# Mutating a minibinder against a Tenacibaculum C39 peptidase

The starting design is a 63-residue minibinder whose three helices, together with the loop before the third, lie against a peptidase C39 family protein from Tenacibaculum.

Target sequence, possibly a single domain: MDSLRKHRENEESKEFAETQSITFIPQPFNSMLCGQACLAMIMGKTINEICKDLGKDWSTCIQSDIMPFLNRNGYKTRLIKGVDIDFDEVPNSSIIRIAYPNEKAHFIIKSETKYIDPDYGIIQEVKANRKITHYLTYAKKTQ

Starting design: QTLEELDELVEQLIDRFAERELDGEEEVEKVRRKVEENREKFREAMRVAVENNGNIDLYQLLQ

Backbone model:
């Protein structure tokens, strides 16, 4: 791993993580738009604008939809996949993918030490028994 | 929306929330009691959500 690239990536992460605040945008009731709602909150757009720009108004995939969309819109991202990921281990400025037993994956945001759920609202702590499969860090590049 | 339709939507929301986010029947009963005790507040929040093509801030309402 290139030490110069690693150093630059760490500085960019620190530079953006503490300054970005998020205004809550709920997903429409009974919709599959949690990924688009997270993107809307991060990018300061409406869910409809995100659906149009993404070309998708149905459920999104974190690796094939969300991450590339952020990358081409001026964000640096890092996707972490794993098992037994603790909510406390997830850094701020992350989209979290939560799996449920019936293949109902859900996306929430961790920001400013709280969790923003497009379906249910904002909470300081999430119960530890929900299963994280991925998280995606994001940081807006300068410019 | 009729009052009955709004109540049905609130019940759908609470059922999904309970299945996804609550652990055990005691938590579920506590939430259902809170909703029942505040029926008009939840009904109005749902009406606004439907009119604006949005959702309820359920965590806020349950506090």
């Amino acid at each position: 791993m290139d030490s110069l690239r690693k150093h630059r990536e760490n500085e960019e992460s620190k530079e953006f993580a503490e300054t970005q605040s998020i205004t809550f945008i709920p997903q429409p009731f009974n919709s599959m738009l949690c990924g688009q709602a997270c993107l809307a909150m991060i990018m300061g757009k409406t869910i409809n604008e995100i659906c149009k720009d993404l070309g998708k108004d149905w459920s999104t995939c974190i690796q094939s939809d969300i991450m590339p969309f952020l990358n081409r819109n001026g964000y640096k991202t890092r996707l972490i996949k794993g098992v037994d990921i603790d909510f406390d281990e997830v850094p701020n400025s992350s989209i979290i993918r939560i799996a449920y037993p019936n293949e109902k994956a859900h996306f929430i945001i961790k920001s400013e030490t709280k969790y923003i759920d497009p379906d249910y609202g904002i909470i300081q702590e999430v119960k530890a028994n929900r299963k994280i499969t991925h998280y995606l860090t994001y940081a807006k590049k300068t410019q | 929306q009729t009052l009955e339709e709004l109540d049905e939507l609130v019940e759908q929301l609470i059922d999904r929330f309970a299945e996804r986010e609550l652990d055990g029947e005691e938590e579920v009963e506590k939430v259902r009691r809170k909703v029942e005790e505040n029926r008009e507040k939840f009904r109005e929040a749902m009406r606004v959500a439907v009119e604006n093509n949005g959702n309820i801030d359920l965590y806020q309402l349950l506090q």

All structures and binding effects here are model predictions, and experiments might show something different.

The binder's L9, L13 and M46 rest against target F29, while its L13, F17, L58 and Y59 surround target Y120. Binder R20, E21 and E27 form salt bridges with target D119, R130 and K127, respectively.

Each design is compared with the working design, the best so far, which is initially the starting design. Residues belong to the binder unless labelled as the target's.

## 1. L13E+G54I

Q: L13, in helix 1, touches target F29 and Y120. Loop residue G54 shares a backbone hydrogen bond with target F29. What does L13E+G54I do to the predicted strength of the complex?

A: It weakens it, and no reliable pose emerges. A carboxylate between aromatic rings may be costly, and isoleucine restricts a backbone that glycine leaves flexible, but the two effects cannot be separated.

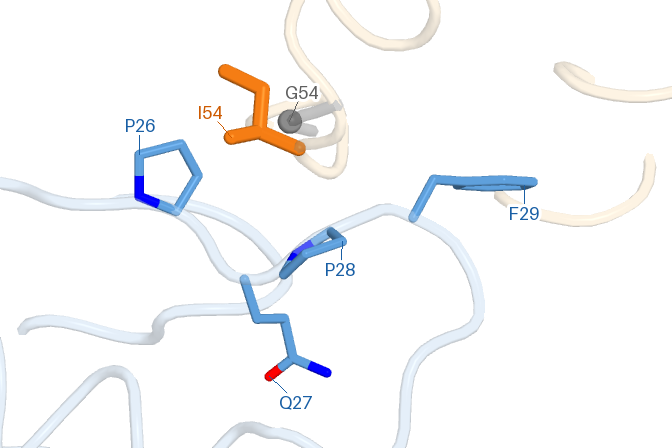
G54I near target P26, Q27, P28 and F29, with the variant laid onto the earlier pose (old side chain gray, new orange, target residues blue). Here and below, any dashes link polar atoms that lie close in one sampled model; only those that persist from model to model count as bonds in the text.

## 2. G54I+I56V

Q: G54 bonds to the backbone of target F29, and I56, in the same loop, grazes target D119 and Y120. What is the predicted effect of G54I+I56V on binding?

A: Negative. The binder's placement becomes uncertain. Adding bulk at one position while trimming another may reshape the loop, though neither mutation can be blamed individually.

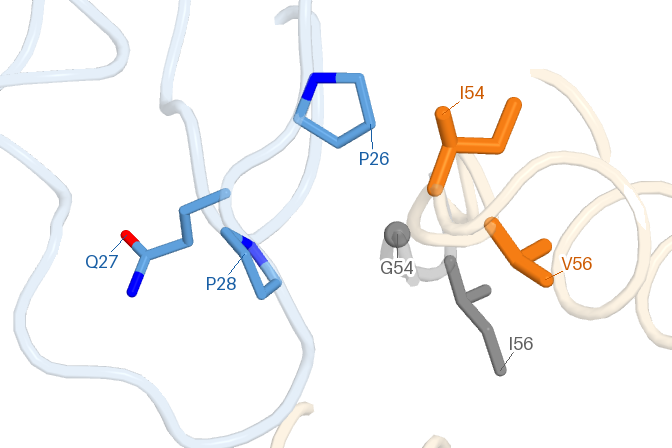
G54I+I56V with target P26, Q27 and P28.

## 3. Y59F

Q: Y59, in helix 3, lies along target Y120, G121, I122 and I123 and shares a backbone hydrogen bond with target Y120. Is Y59F a predicted improvement or regression?

A: A regression, with no dependable pose. Only the hydroxyl is removed, so a ring alone seems insufficient. That hydroxyl has no evident bonding partner on the target, leaving the loss unexplained.

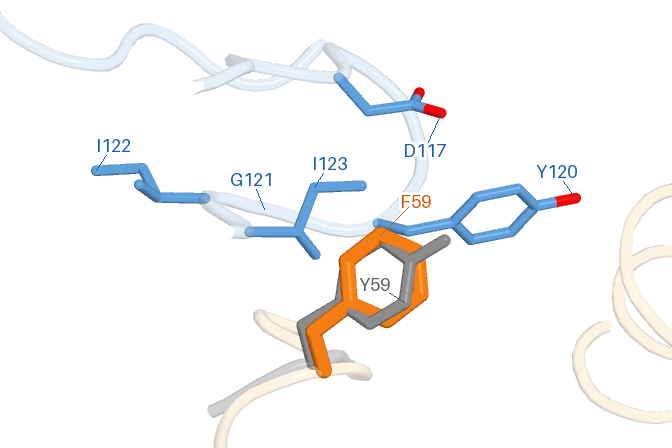
Y59F beside target D117 and Y120 through I123.

## 4. R20L+E21Y

Q: In helix 1, R20 touches target Y100 and H106 and pairs with target D119. E21 hydrogen-bonds to target Y100, touches target Y120 and pairs with target R130, despite the like charge of target D117 nearby. What is the expected affinity change for R20L+E21Y?

A: A decrease. The model cannot settle on a binding mode. Neither replacement can form a salt bridge, which plausibly matters at this charged patch, although their individual shares are unknown.

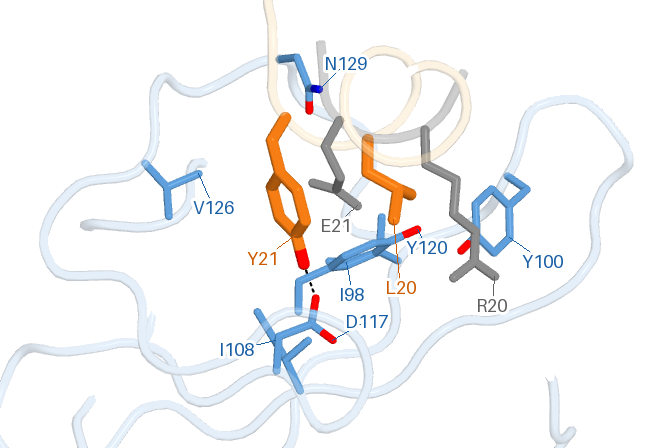
R20L+E21Y among target residues including Y100, D117 and Y120.

## 5. L22A

Q: L22, in the loop after helix 1, only brushes target R130. What does L22A do to the modelled strength of the complex?

A: It weakens it greatly, leaving the pose in doubt. So faint a contact hardly explains this. Leucine may instead support the binder's own structure next to E21.

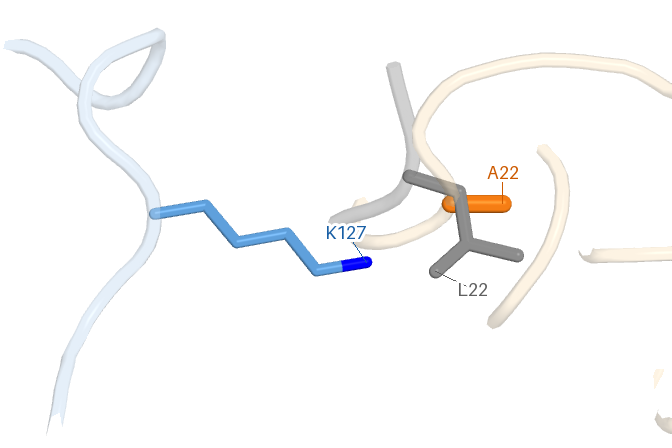
L22A with target K127.

## 6. G54I+N55S

Q: G54 bonds to the backbone of target F29. Its loop neighbor N55 touches that residue and hydrogen-bonds to target Q27 and D119. How does G54I+N55S affect predicted binding?

A: Very positively, and this becomes the working design. I54 rests against target P26, while S55 bonds to target Q27 and D119, now including a backbone-to-backbone link with the former. V50 and N53 gain contacts with target F29, and L13 draws away from target F29 and Y120.

The loop appears to reseat itself, offering a nonpolar side chain to the proline. Since G54I fares poorly with its earlier partners, the small serine may be what accommodates it, but neither mutation is tested alone.

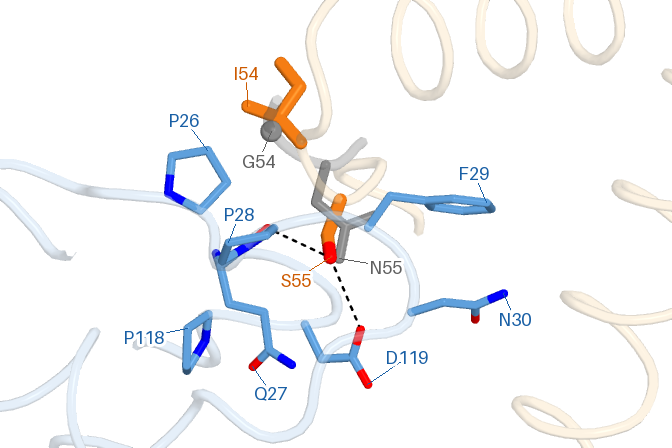
G54I+N55S against target P26 through N30, P118 and D119.

## 7. L13E

Q: L13 now makes only glancing contact with target Y120. Is L13E predicted to improve on the working design or fall behind it?

A: It falls far behind, and no trustworthy pose remains. The position may still need a greasy side chain, and a negative charge probably sits poorly in the vicinity of target D119.

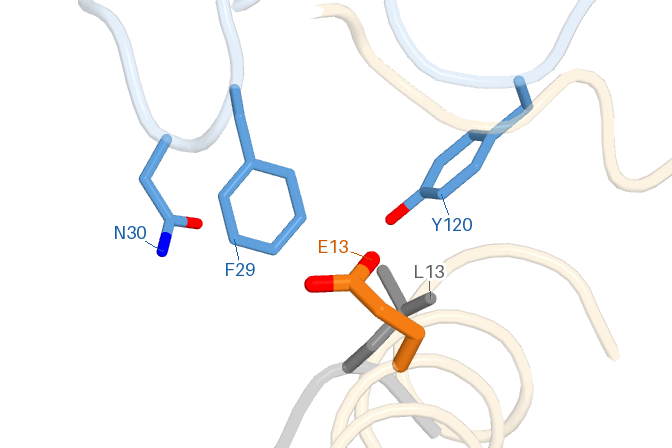
L13E near target F29, N30 and Y120.

## 8. D57H+Y59V

Q: Loop residue D57 skims target Y120 through I122. Y59 bonds to the backbone of target Y120 and touches it along with target G121 and I123. What affinity change is expected for D57H+Y59V?

A: A large decrease, with the placement unresolved. Valine covers less surface than tyrosine and favors helices less, but the histidine could also contribute.

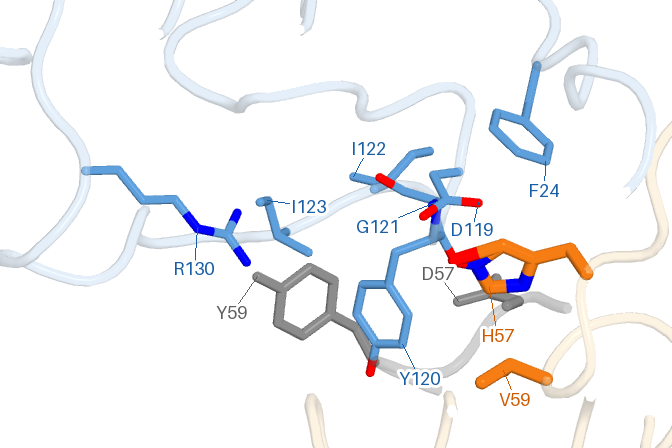
D57H+Y59V with target residues including D119 through I123.

## 9. Q1M

Q: Q1, at the binder's N-terminus, has no lasting contact with the target. What does Q1M do to the predicted strength of the complex?

A: It strengthens it greatly, so Q1M joins the working design. M1 makes no lasting contact either. The interface offers no explanation, so this gain is a weak basis for a chemical rule.

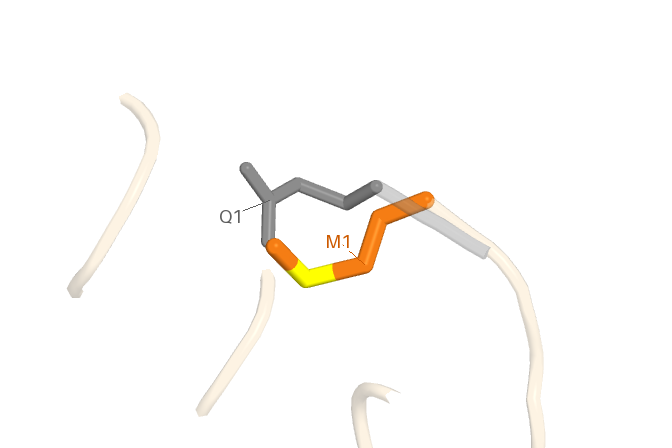
Q1M, with no target residue close enough to draw.

## 10. E21Q

Q: E21 bonds to target Y100, touches target Y120 and forms a salt bridge with target R130, close to the acidic target D117. What is the computed effect of E21Q on binding?

A: Negative. Q21 still hydrogen-bonds to target Y100 and R130 and touches target Y120, but the salt bridge is gone. That attraction apparently outweighs any repulsion from target D117.

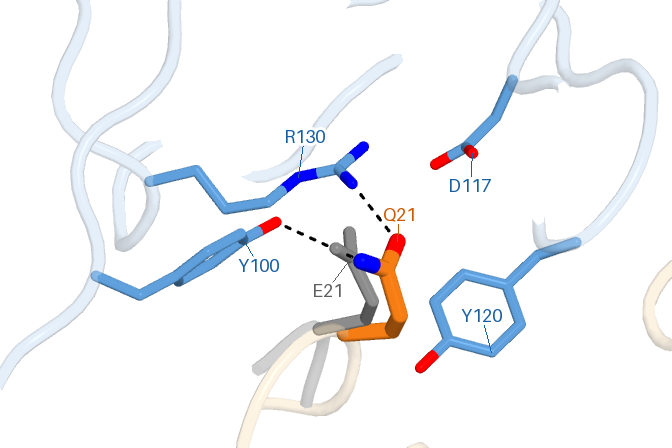
E21Q among target Y100, D117, Y120 and R130.

## 11. D23Y+Y59T

Q: Loop residue D23 touches target A128, and Y59 covers target Y120 through I123. In predicted binding, is D23Y+Y59T an improvement or a regression?

A: A large regression, without a credible pose. Threonine has a hydroxyl but lacks tyrosine's reach, consistent with position 59 needing the whole side chain. However, D23Y also removes a charge and adds bulk, so the cause is ambiguous.

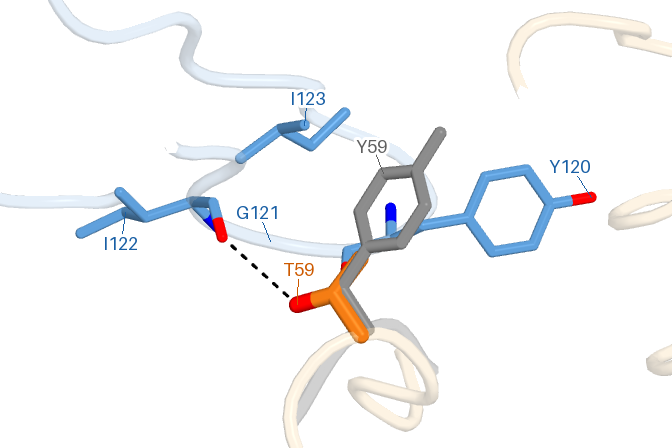
Y59T beside target Y120, G121, I122 and I123.

## 12. F17R+L22F

Q: F17, in helix 1, leans on target Y120, while L22 just reaches target R130. What is the expected affinity change for F17R+L22F?

A: A large decrease, and the docking becomes unreliable. Arginine puts a charge in the nonpolar cluster around target Y120, and phenylalanine may not fit leucine's space. Either could be responsible.

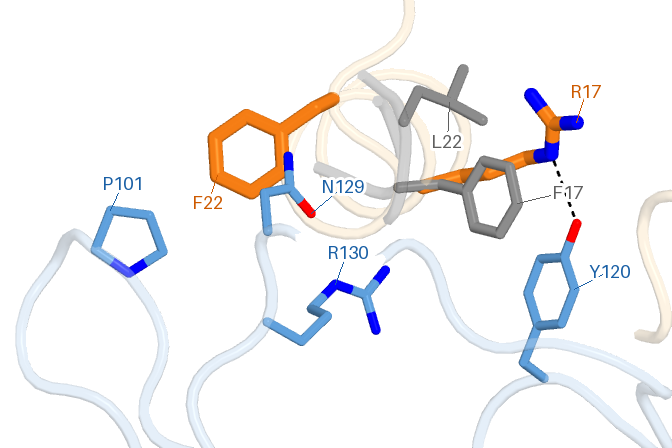
F17R+L22F near target P101, Y120, N129 and R130.

## 13. E21T

Q: E21 spans target Y100, Y120 and R130, pairing with the arginine. What does E21T do to the modelled strength of the complex?

A: It weakens it severely, and no firm pose is found. Like glutamine, threonine lacks the charge. It is also shorter and branches near the backbone, so it probably cannot preserve the hydrogen bonds that glutamine does.

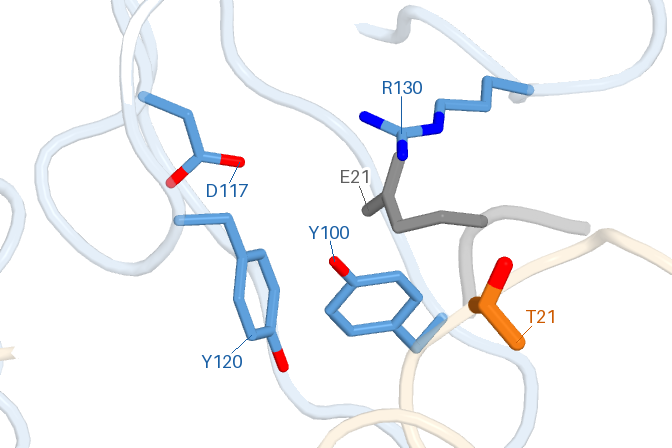
E21T with target Y100, D117, Y120 and R130.

## 14. L22I

Q: L22 has only a marginal contact with target R130. What is the predicted effect of L22I on binding?

A: Strongly negative, with an uncertain pose. Isoleucine matches leucine in size and greasiness but branches differently. Together with the alanine result, this suggests that the loop depends on leucine's shape, though target contacts do not show why.

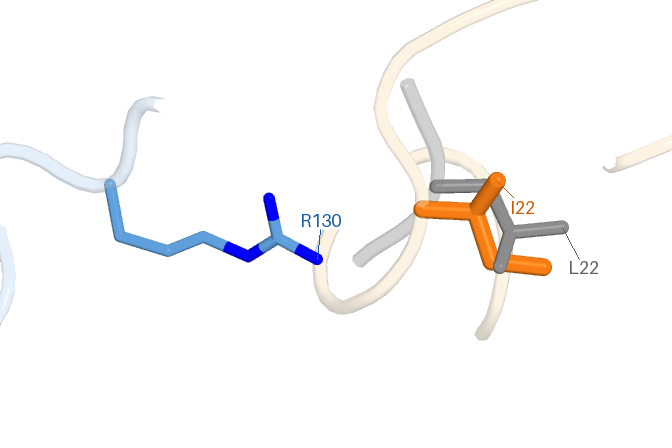
L22I near target R130, with the variant laid onto the earlier pose.

## 15. I56K

Q: I56 lightly touches target D119 and Y120 from the loop before helix 3. Is I56K a predicted improvement or regression?

A: A large regression. The model no longer places the binder with assurance. Although lysine could in principle pair with target D119, the loop may need a nonpolar side chain here to hold its shape.

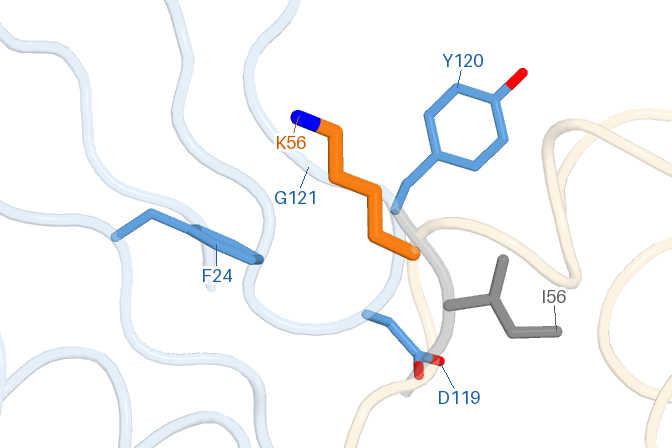
I56K near target F24, D119, Y120 and G121.

## 16. I56V

Q: I56 sits at the fringe of target D119 and Y120. What affinity change is expected for I56V alone?

A: An increase, and I56V enters the working design. V56 touches the same residues just as lightly. S55 trades its side-chain bond to the target Q27 backbone and its bond to target D119 for one to the target P118 backbone, and D23 gains a hydrogen bond to target N129.

Valine stays branched and nonpolar, and its smaller size may let the loop settle. The poorer result in design 2 may therefore reflect G54I without N55S.

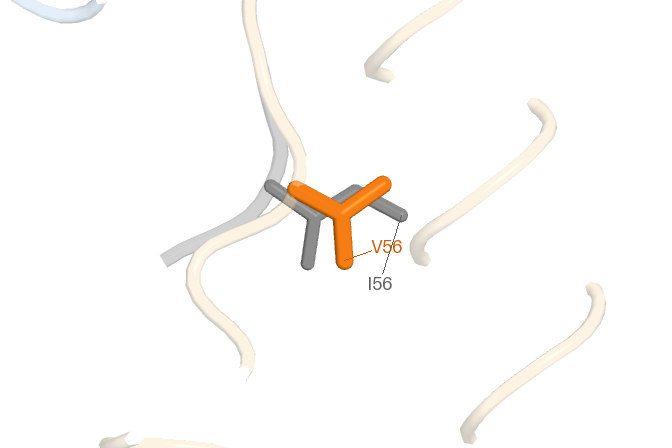
I56V, with no target residue near enough to draw.

## 17. E21Q

Q: With V56 in place, E21 still bonds to target Y100, touches target Y120 and pairs with target R130. What does E21Q do to the predicted strength of this complex?

A: It weakens it. Q21 keeps the contacts with target Y100 and Y120, but holds target R130 only through a backbone hydrogen bond. The same outcome in both backgrounds supports a role for the negative charge.

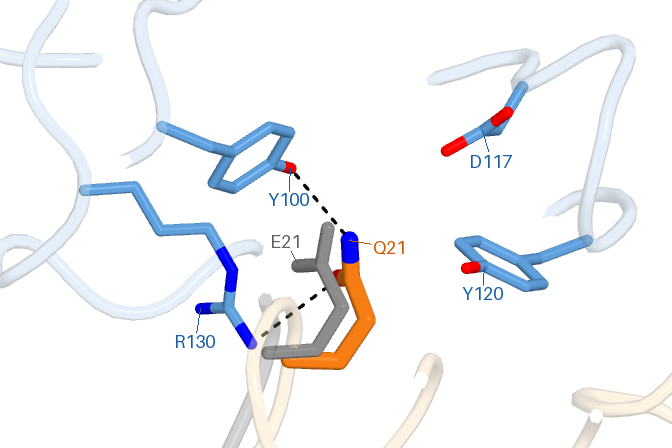
E21Q surrounded by target Y100, D117, Y120 and R130.

## 18. L13R

Q: L13 remains in faint contact with target Y120. What is the modelled effect of L13R on binding?

A: Negative. R13 lies against target Y120, forms a salt bridge with target D119 and bonds to its backbone, while S55 regains its earlier bonds. However, R16 loses its salt bridge to target D119, and R20 loses contacts with target E103 and H106. The new arginine seems to compete with those already present, and neither charge tried here matches leucine.

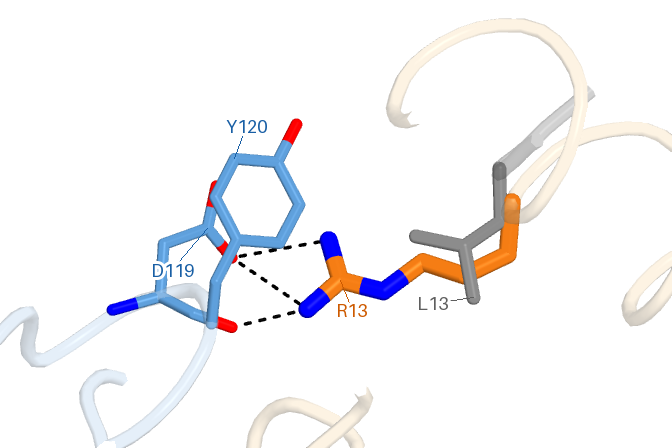
L13R beside target D119 and Y120.

## What the predictions favor

The best design overall carries Q1M+G54I+N55S+I56V. Its predicted binding is far better than the starting design's, and its interface is modelled with confidence.

Final design: MTLEELDELVEQLIDRFAERELDGEEEVEKVRRKVEENREKFREAMRVAVENNISVDLYQLLQ

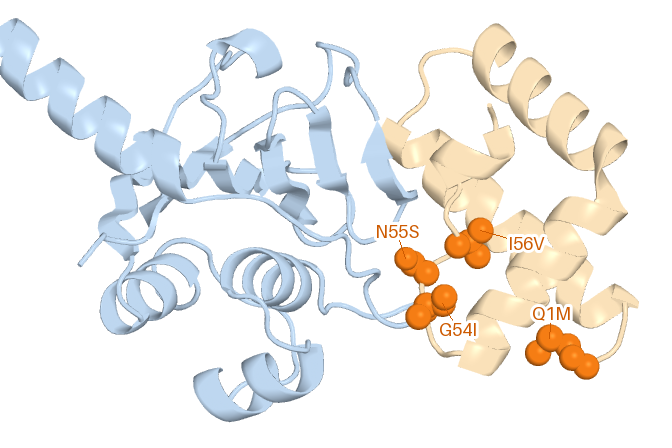
The final complex, with the target pale blue, the binder pale orange and the side chains that differ from the start as orange spheres.

The predictions favor nonpolar cover for the target's exposed rings. Binder F17, L58 and Y59 enclose target Y120, with the latter two also bonding to its backbone. M46, A49 and V50 meet target F29, and I54 meets target P26. Beside I54, a small polar S55 and a compact nonpolar V56 suit the loop.

Complementary charges complete the interface. R16 and R20 face target E103 and D119, E21 and D23 face target R130, and E27 faces target K127. Of these, glutamate at position 21 has the most direct support.

The models argue against neutralizing E21, placing a charge at 13 or lysine at 56, and replacing Y59, even with phenylalanine. They also favor keeping L22 despite its minimal target contact, and prefer M1 for reasons the interface does not reveal.